# Designing a nanobody against a tail terminator protein

An arginine near the end of the target's chain stands out at this site, its long, positively charged side chain met by aspartates from the nanobody. The target is the tail terminator from Leucobacter komagatae. None of these binders has been made or assayed, so every structure and outcome is computed rather than measured.

Target sequence: MSIRAQLGADLEAALPERKFRVVPHLGAVDRLAKPLVQLEQGTVSPSPGASGLRNVGVRVHVVTHLDGITEAAEDAVDALVLEVLDALESLRYLIVGTATKEVWGDTHLSYVIETDTLTRKVQP

Starting nanobody: QVQLVESGGGLVQVGGSLRLSCVVSGSNVLLPAIGWYRQAPGKRREMVADIIGIDDINYAGSVKGRFTISRDNAKKTSYLQMNNVKPEDTGVYYCRLERRSEYWGQGTQVTVSS

The two are predicted to dock like this:
């Protein structure tokens, strides 16, 4: 199971039941019935201070279901990102970094949360 | 400031069981790489088991099938369940946390007797 799939399952369990759609990969954002969380493995880098490990950066996209760049959509996404941040921080194996506001697919306000975790190097 | 405290060590008979606990305390505690090491008298400290990242678990060959490592993220605790213990399992057991630095507990003594 991929890091994205494992993280997606843990995050969905930590979030309020049935409030978010959690998708462990990027994809097109069409019409949303509820807030969307998408997971992107964005970086792989050396682990500072440990041999045999790699740092894996996972970007967590939090997308409001409200269309357009409106006050209501901004209020919604600002509240949603705080819920997702709390859930991510509860997992304890993640370093949770900065959340930055963006526009997803030109139609939805969103945040991107930078996270990192560790993985073991593959032995030859 | 991160602190690791082991507990649950003691005297156990050959073939018996013991559960060790490592509680990690401090501000913003993270458990991205946590494990158990042991040191027998006159020997170097050796890895027993670890959990890396989400659930990448590894065991030393000498304990595989007998010991089980686990992590409770909510309690900031790692456990080492030791089953079917042998005399060669005697030693001081240390909890190790790797994040940006290496942190060690003070150790807990496990003594296996006949």
């Amino acid at each position: 199971m991929s890091i994205r799939a494992q993280l997606g399952a843990d995050l969905e369990a930590a979030l309020p039941e049935r409030k978010f759609r959690v998708v462990p990969h990027l994809g097109a954002v069409d019409r949303l019935a509820k807030p969307l969380v998408q997971l992107e493995q964005g970086t792989v880098s050396p682990s500072p201070g440990a041999s045999g490990l790699r740092n894996v950066g996972v970007r967590v996209h939090v997308v409001t279901h409200l269309d357009g760049i409106t006050e209501a959509a901004e209020d919604a996404v600002d509240a949603l990102v705080l819920e997702v941040l709390d859930a991510l921080e509860s997992l304890r194996y993640l370093i949770v970094g900065t959340a930055t506001k963006e526009v997803w697919g030109d139609t939805h306000l969103s945040y991107v949360i930078e996270t990192d975790t560790l993985t073991r190097k593959v032995q030859p | 400031q991160v602190q690791l405290v082991e507990s649950g060590g003691g005297l156990v008979q050959v073939g018996g069981s013991l559960r060790l606990s490592c509680v990690v305390s401090g501000s913003n505690v993270l458990l991205p790489a946590i494990g158990w090491y042991r040191q027998a008298p006159g020997k170097r400290r050796e890895m027993v088991a670890d959990i890396i990242g989400i659930d990448d678990i590894n065991y030393a060959g000498s304990v595989k099938g007998r010991f089980t490592i686990s992590r409770d993220n909510a309690k900031k605790t790692s456990y080492l369940q030791m089953n079917n213990v042998k005399p060669e399992d005697t030693g001081v057991y240390y909890c190790r946390l790797e994040r940006r630095s290496e942190y060690w507990g003070q150790g807990t003594q496990v003594t296996v007797s006949s």

Numbering runs sequentially along each chain, not by an antibody scheme. Target residues are labelled as such; all others belong to the nanobody.

That arginine, target Arg120, forms salt bridges with Asp50 and Asp56 of CDR2, the second binding loop, while Ile52 rests against it. CDR1 uses its backbone to hydrogen-bond with target Arg92. Each mutant is compared with the parent sequence, meaning the best design so far.

1. Q: What do p.Asp50Glu and p.Asn58Ser do in CDR2? A: Predicted binding is weaker. In the parent sequence, Asp50 pairs with target Arg120 and Asn58 grazes it. Glutamate keeps the charge but may reach too far, although the mutant has no reliable modelled position in which to check this.

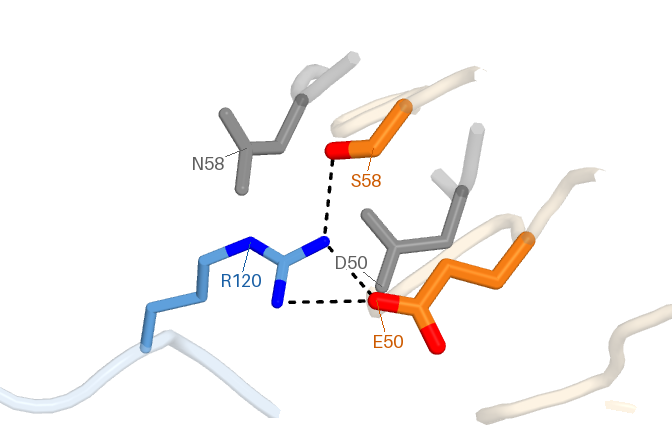
The p.Asp50Glu and p.Asn58Ser substitutions beside target Arg120, with old side chains gray, new ones orange and target residues blue. Each close-up shows one of several predicted models, with close polar atoms joined by dashes; some don't hold up in repeat predictions, and the text doesn't count them.

2. Q: What about p.Asp50Gly with p.Arg99Gly in CDR3? A: The pair is expected to reduce affinity. Glycine cannot supply Asp50's salt bridge, whereas Arg99 has no stable contact to lose. The missing acid is the likelier cause, but the mutant's placement is uncertain.

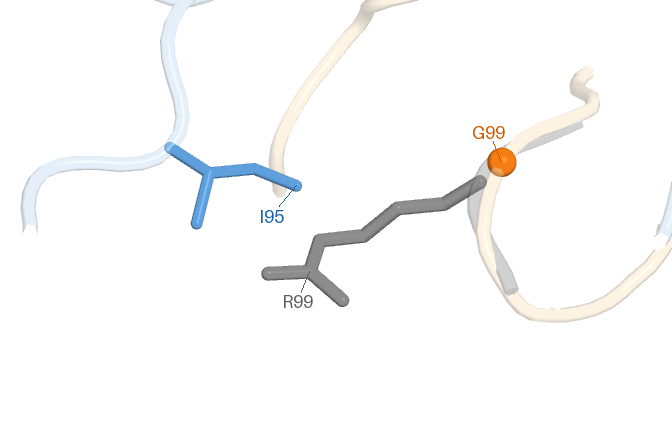
The p.Arg99Gly substitution with target Ile95.

3. Q: How do p.Asp56Met and p.Ile57Arg fare in CDR2? A: They weaken predicted binding. Methionine removes a charge partner of target Arg120, and the new arginine puts a positive charge where Ile57 brushes that same residue. Repulsion is plausible, though no dependable complex emerges.

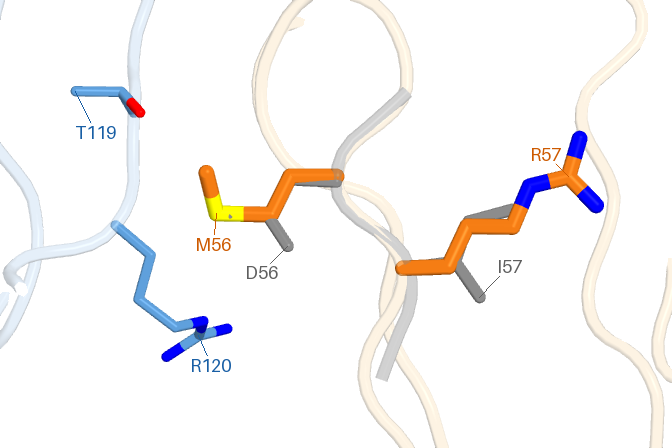
The p.Asp56Met and p.Ile57Arg substitutions with target Thr119 and Arg120.

4. Q: What follows from p.Ala33Gly in CDR1 and p.Gly53Asp in CDR2? A: Computed affinity falls. Both original residues lightly touch target Leu118, and the mutant cannot be placed with confidence. An acid may be costly beside that hydrophobic side chain.

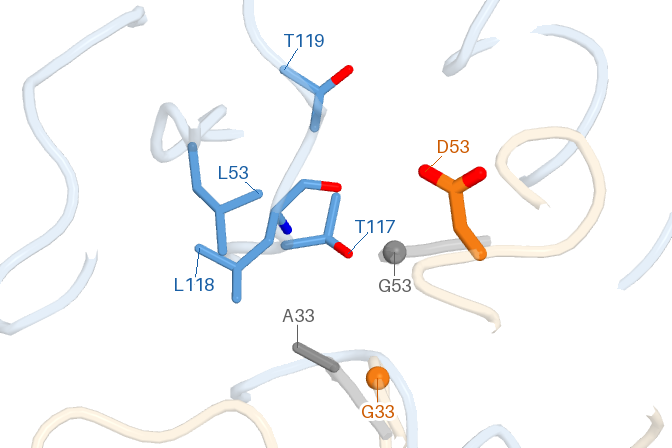
The p.Ala33Gly and p.Gly53Asp mutant laid onto the parent's pose, with target Leu53, Thr117, Leu118 and Thr119.

5. Q: And p.Leu31His in CDR1 with p.Gly53Lys? A: Predicted binding is weaker. Leu31 bonds to target Arg92 backbone to backbone, which histidine could in principle also do. Lysine may crowd the space around Gly53, but there is no trustworthy structure to separate the effects.

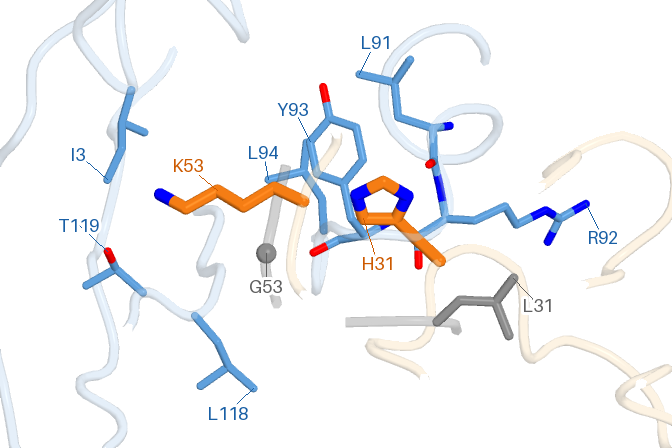
The p.Leu31His and p.Gly53Lys mutant laid onto the parent's pose, with target Arg92, Tyr93 and Leu118.

6. Q: What do the aromatic substitutions p.Ile54Tyr in CDR2 and p.Glu98Phe in CDR3 bring? A: They are expected to reduce affinity. Ile54 nestles against target Ile3, Gln6, Leu7 and Tyr93, and Glu98 against target Ala50. The rings may be too bulky, though their contacts remain unresolved.

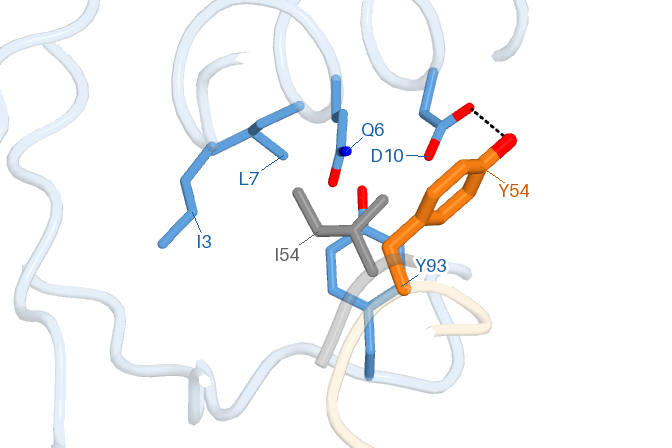
The p.Ile54Tyr substitution with target Ile3, Gln6, Leu7 and Tyr93.

7. Q: What if p.Ile54Tyr comes with p.Ile52Asp instead? A: Modelled binding weakens. Ile52 lies against target Leu53, Leu118, Thr119 and Arg120. No convincing arrangement is found for the mutant, perhaps because aspartate suits the leucines poorly despite the nearby arginine.

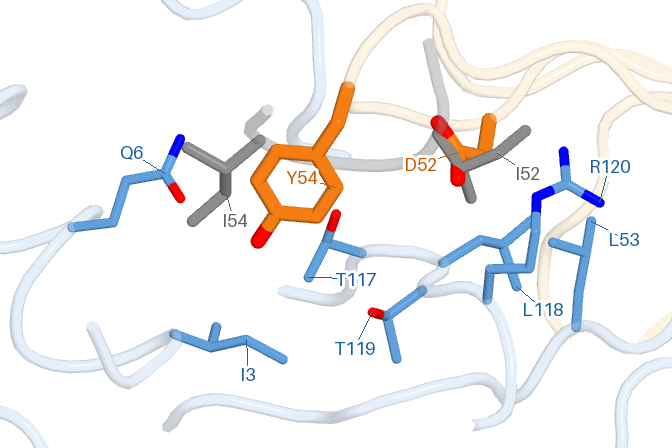
The p.Ile52Asp and p.Ile54Tyr substitutions with target Ile3, Leu53, Leu118 and Arg120.

8. Q: How does p.Val29Ile in CDR1 combine with p.Asn58Tyr? A: Predicted affinity drops. Val29 bonds to target Arg92 through its backbone, and Asn58 only skims target Arg120. Both replacements are larger, but these contacts do not explain the loss, and the new ones are uncertain.

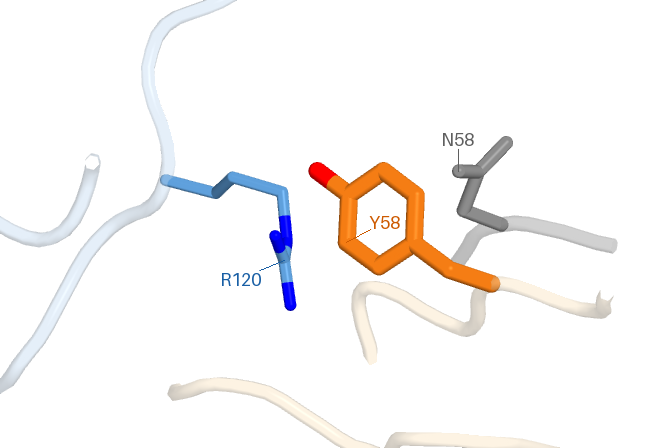
The p.Asn58Tyr substitution with target Arg120.

9. Q: What happens with the neighbouring p.Gly53Tyr and p.Ile54Val? A: Binding is predicted to be weaker. Gly53 just reaches target Tyr93, Thr117 and Leu118, so a ring there may not fit, while valine trims the adjacent hydrophobic side chain. The mutant finds no well-defined position.

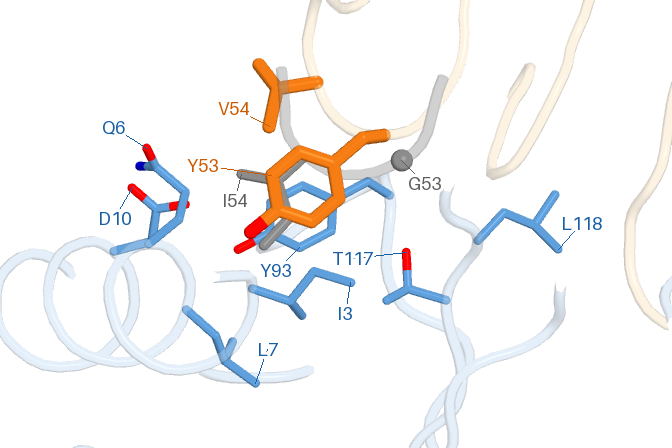
The p.Gly53Tyr and p.Ile54Val substitutions with target Tyr93, Thr117 and Leu118.

10. Q: And p.Ile54Val with p.Val29Thr? A: Predicted binding is about the same, so the parent sequence stays. Thr29 still hydrogen-bonds to target Arg92. Val54 keeps target Gln6, Leu7 and Tyr93 but loses target Ile3, and Asp55 nears the like-charged target Asp10. Tolerance of valine points to Tyr53 as the problem in mutant 9.

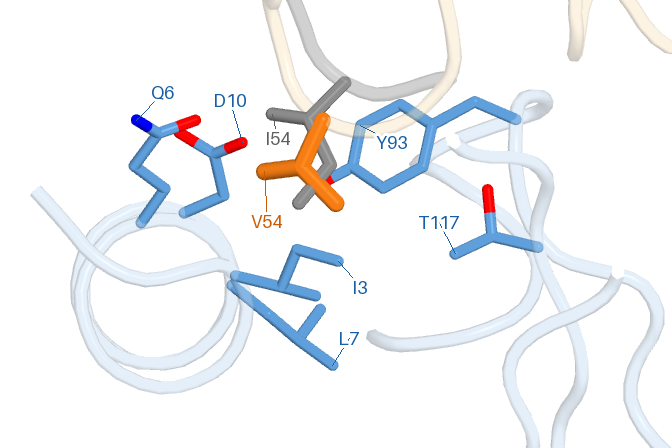
The p.Ile54Val substitution with target Ile3, Gln6, Leu7 and Tyr93.

11. Q: What comes of p.Leu30Tyr in CDR1 with p.Asp50Asn? A: Expected affinity is lower. Leu30 leans on target Arg92 and Ile95, and where tyrosine would sit is unclear, as the complex is poorly defined. Asparagine keeps Asp50's size without its charge, again suggesting that the salt bridge matters.

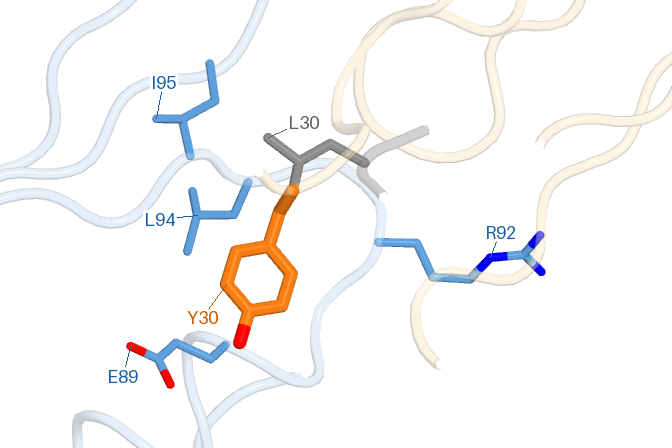
The p.Leu30Tyr substitution with target Glu89, Arg92, Leu94 and Ile95.

12. Q: What about p.Leu30Ser with p.Asn58Asp? A: Predicted binding is far stronger, and this becomes the parent sequence. Ser30 trades leucine's packing for a hydrogen bond to the backbone of target Leu94. Pro32 gains target Ile95, and Asp55 forms a salt bridge with target Arg92. Framework Arg71 replaces Lys76 as the like charge near that arginine, and Ile54 loses target Leu7. The small serine may let CDR1 settle differently, while Asp58, still only grazing target Arg120, may add attraction. Neither can be credited alone.

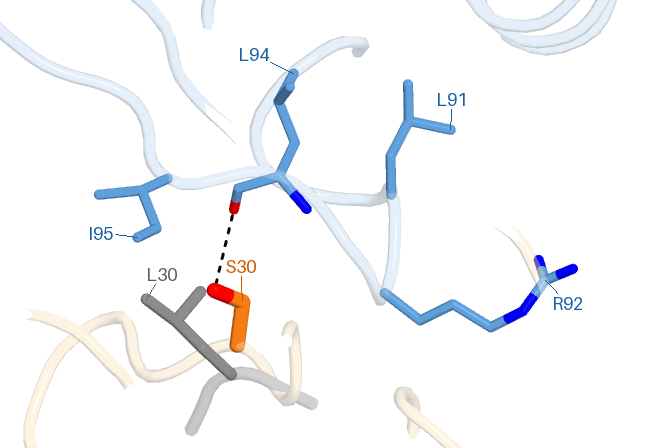
The p.Leu30Ser substitution with target Leu91, Arg92, Leu94 and Ile95.

13. Q: How do p.Ile54Asp and p.Arg99Lys fare? A: Computed affinity hardly moves, and neither is kept. Asp54 gives up target Ile3 and Gln6, retains target Tyr93 and forms a salt bridge with target Arg92, a gain possibly offset by nearby target Asp10. Lys99 rests on target Ile95, as Arg99 now does in the parent sequence.

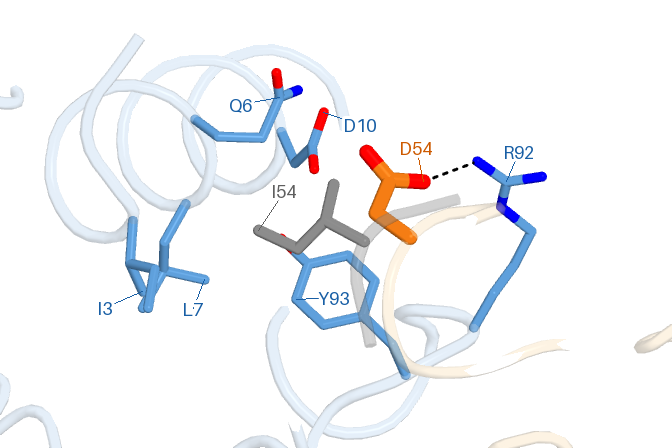
The p.Ile54Asp substitution with target Asp10, Arg92 and Tyr93.

14. Q: What does shortening side chains with p.Ile52Val and, in CDR3, p.Glu102Asp do? A: Predicted binding is essentially unchanged, and the parent sequence stands. Val52 keeps all of isoleucine's partners. Asp102 meets target Gly49 and bonds to the backbone of target Ala50, which Glu102 merely brushes, while Ile54 loses target Ile3.

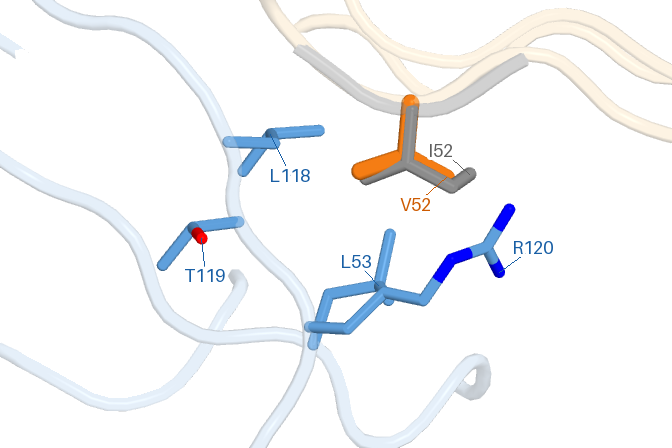
The p.Ile52Val substitution with target Leu53, Leu118, Thr119 and Arg120.

15. Q: What do p.Asn28Val and p.Pro32Ser do in CDR1? A: They are expected to reduce affinity sharply. Position 28 loses only a faint touch on target Glu89. Pro32 fits against target Tyr93, Ile95 and Leu118, but serine keeps just the tyrosine. CDR3's Glu98 and Arg100 also lose packing on target Leu118 and Ile95, respectively. Uncovering this hydrophobic patch is the likely cost.

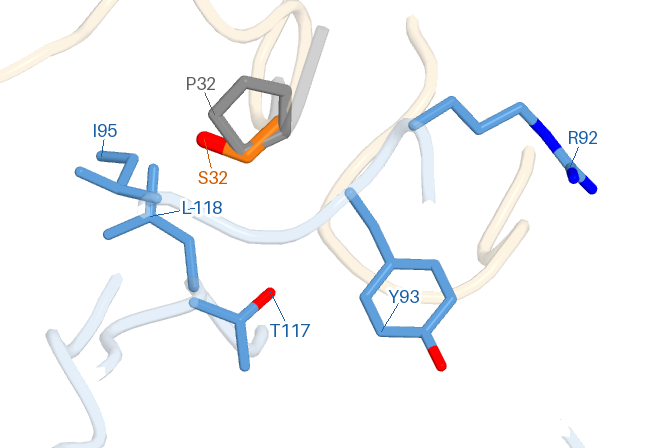
The p.Pro32Ser substitution with target Tyr93, Ile95 and Leu118.

16. Q: How does p.Asp58Glu combine with p.Glu102Asp? A: Modelled affinity stays level, so neither is carried forward. The longer Glu58 reaches target Arg120 to form a salt bridge, and Asp102 again bonds to the backbone of target Ala50. These polar contacts may only repay the cost of displacing water.

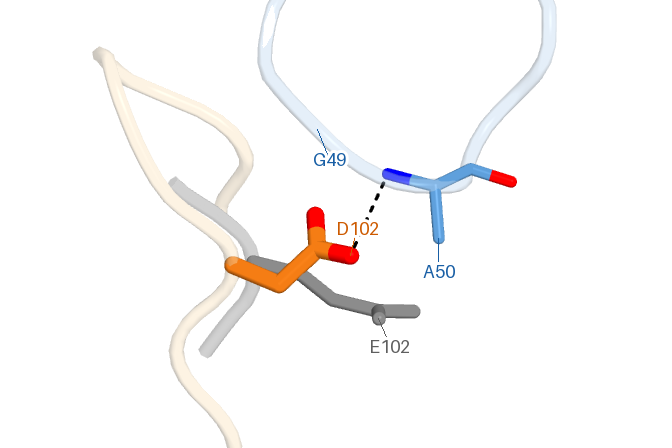
The p.Glu102Asp substitution with target Gly49 and Ala50.

17. Q: What follows from p.Gly53Pro and p.Asp55Glu in CDR2? A: Predicted binding is much weaker. Proline restricts a backbone that glycine leaves flexible, and glutamate lengthens the acid paired with target Arg92. Either could distort the loop, but no credible complex is available to show how.

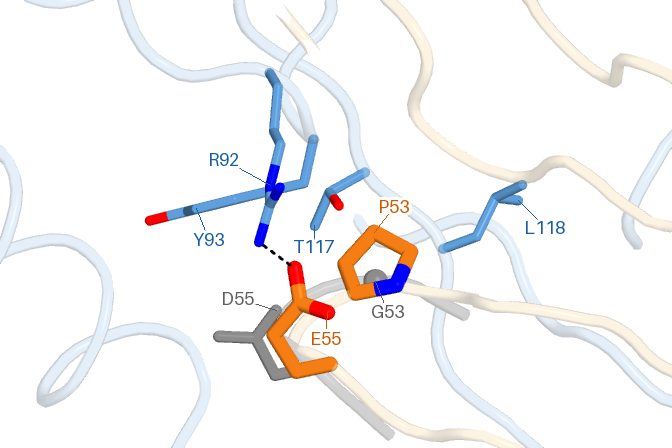
The p.Gly53Pro and p.Asp55Glu substitutions with target Arg92, Tyr93, Thr117 and Leu118.

18. Q: What happens with p.Arg99Tyr and p.Ser101Gly in CDR3? A: The pair is expected to enhance affinity and joins the parent sequence. Tyr99 takes over arginine's contact with target Ile95, and Gly101 grazes target Pro48, where serine has no lasting contact. Arg100 gains a hydrogen bond to the backbone of target Val96, while Glu98 loses one to target Ser51. The ring may cover the isoleucine better, or glycine may help the loop adjust.

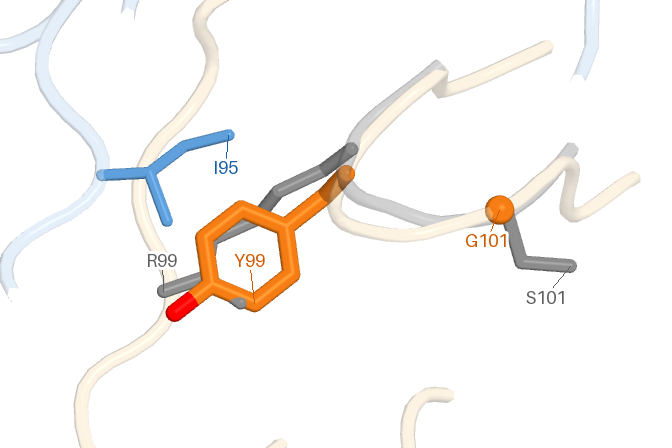
The p.Arg99Tyr and p.Ser101Gly substitutions with target Ile95.

19. Q: How do p.Ile52Leu and p.Gly53Asn fare in CDR2? A: Predicted affinity falls steeply. Asn53 adds hydrogen bonds to target Thr117 and the backbone of target Leu118, but Leu52 loses its packing on that leucine. Framework Asn73 also loses its bond to the backbone of target Ser90. The new bonds apparently cannot make up for a disturbed fit.

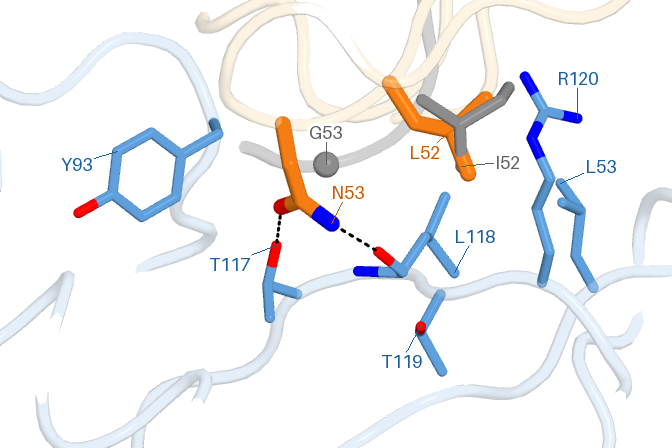
The p.Ile52Leu and p.Gly53Asn substitutions with target Leu53, Thr117, Leu118 and Arg120.

The best design is mutant 18, which carries p.Leu30Ser, p.Asn58Asp, p.Arg99Tyr and p.Ser101Gly. Its interface is modelled with confidence, and its predicted binding is far stronger than the starting nanobody's.

Final sequence: QVQLVESGGGLVQVGGSLRLSCVVSGSNVSLPAIGWYRQAPGKRREMVADIIGIDDIDYAGSVKGRFTISRDNAKKTSYLQMNNVKPEDTGVYYCRLEYRGEYWGQGTQVTVSS

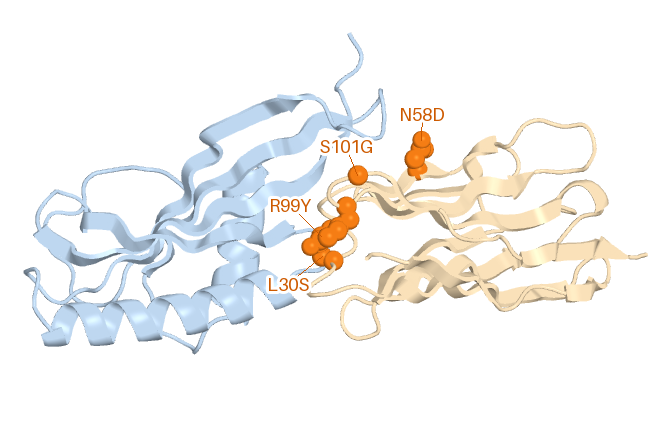
The final complex, with the target pale blue, the nanobody pale orange and side chains that differ from the start as orange spheres.

What does this target want from a binder? The predictions favor aspartates facing its arginines: Asp50 and Asp56 at target Arg120, with an acid nearby at position 58, and Asp55 at target Arg92. They also favor compact hydrophobic cover, with Pro32 on target Tyr93, Ile95 and Leu118, and isoleucine or valine at position 52 against target Leu53 and Leu118.

Around that core, the preferred design hydrogen-bonds to the target's backbone through Ser30, Leu31, Asn73, Glu98 and Arg100, and sets Tyr99 on target Ile95 with a flexible Gly101 close by. Position 54 is more forgiving, accepting valine or aspartate, although both mutants with tyrosine there fare worse.

The predictions argue against replacing Gly53, altering Asp50 or Asp56, or giving up packing on target Leu118, even in exchange for hydrogen bonds. Because every mutant changes a pair of residues, these single-position preferences remain inferences.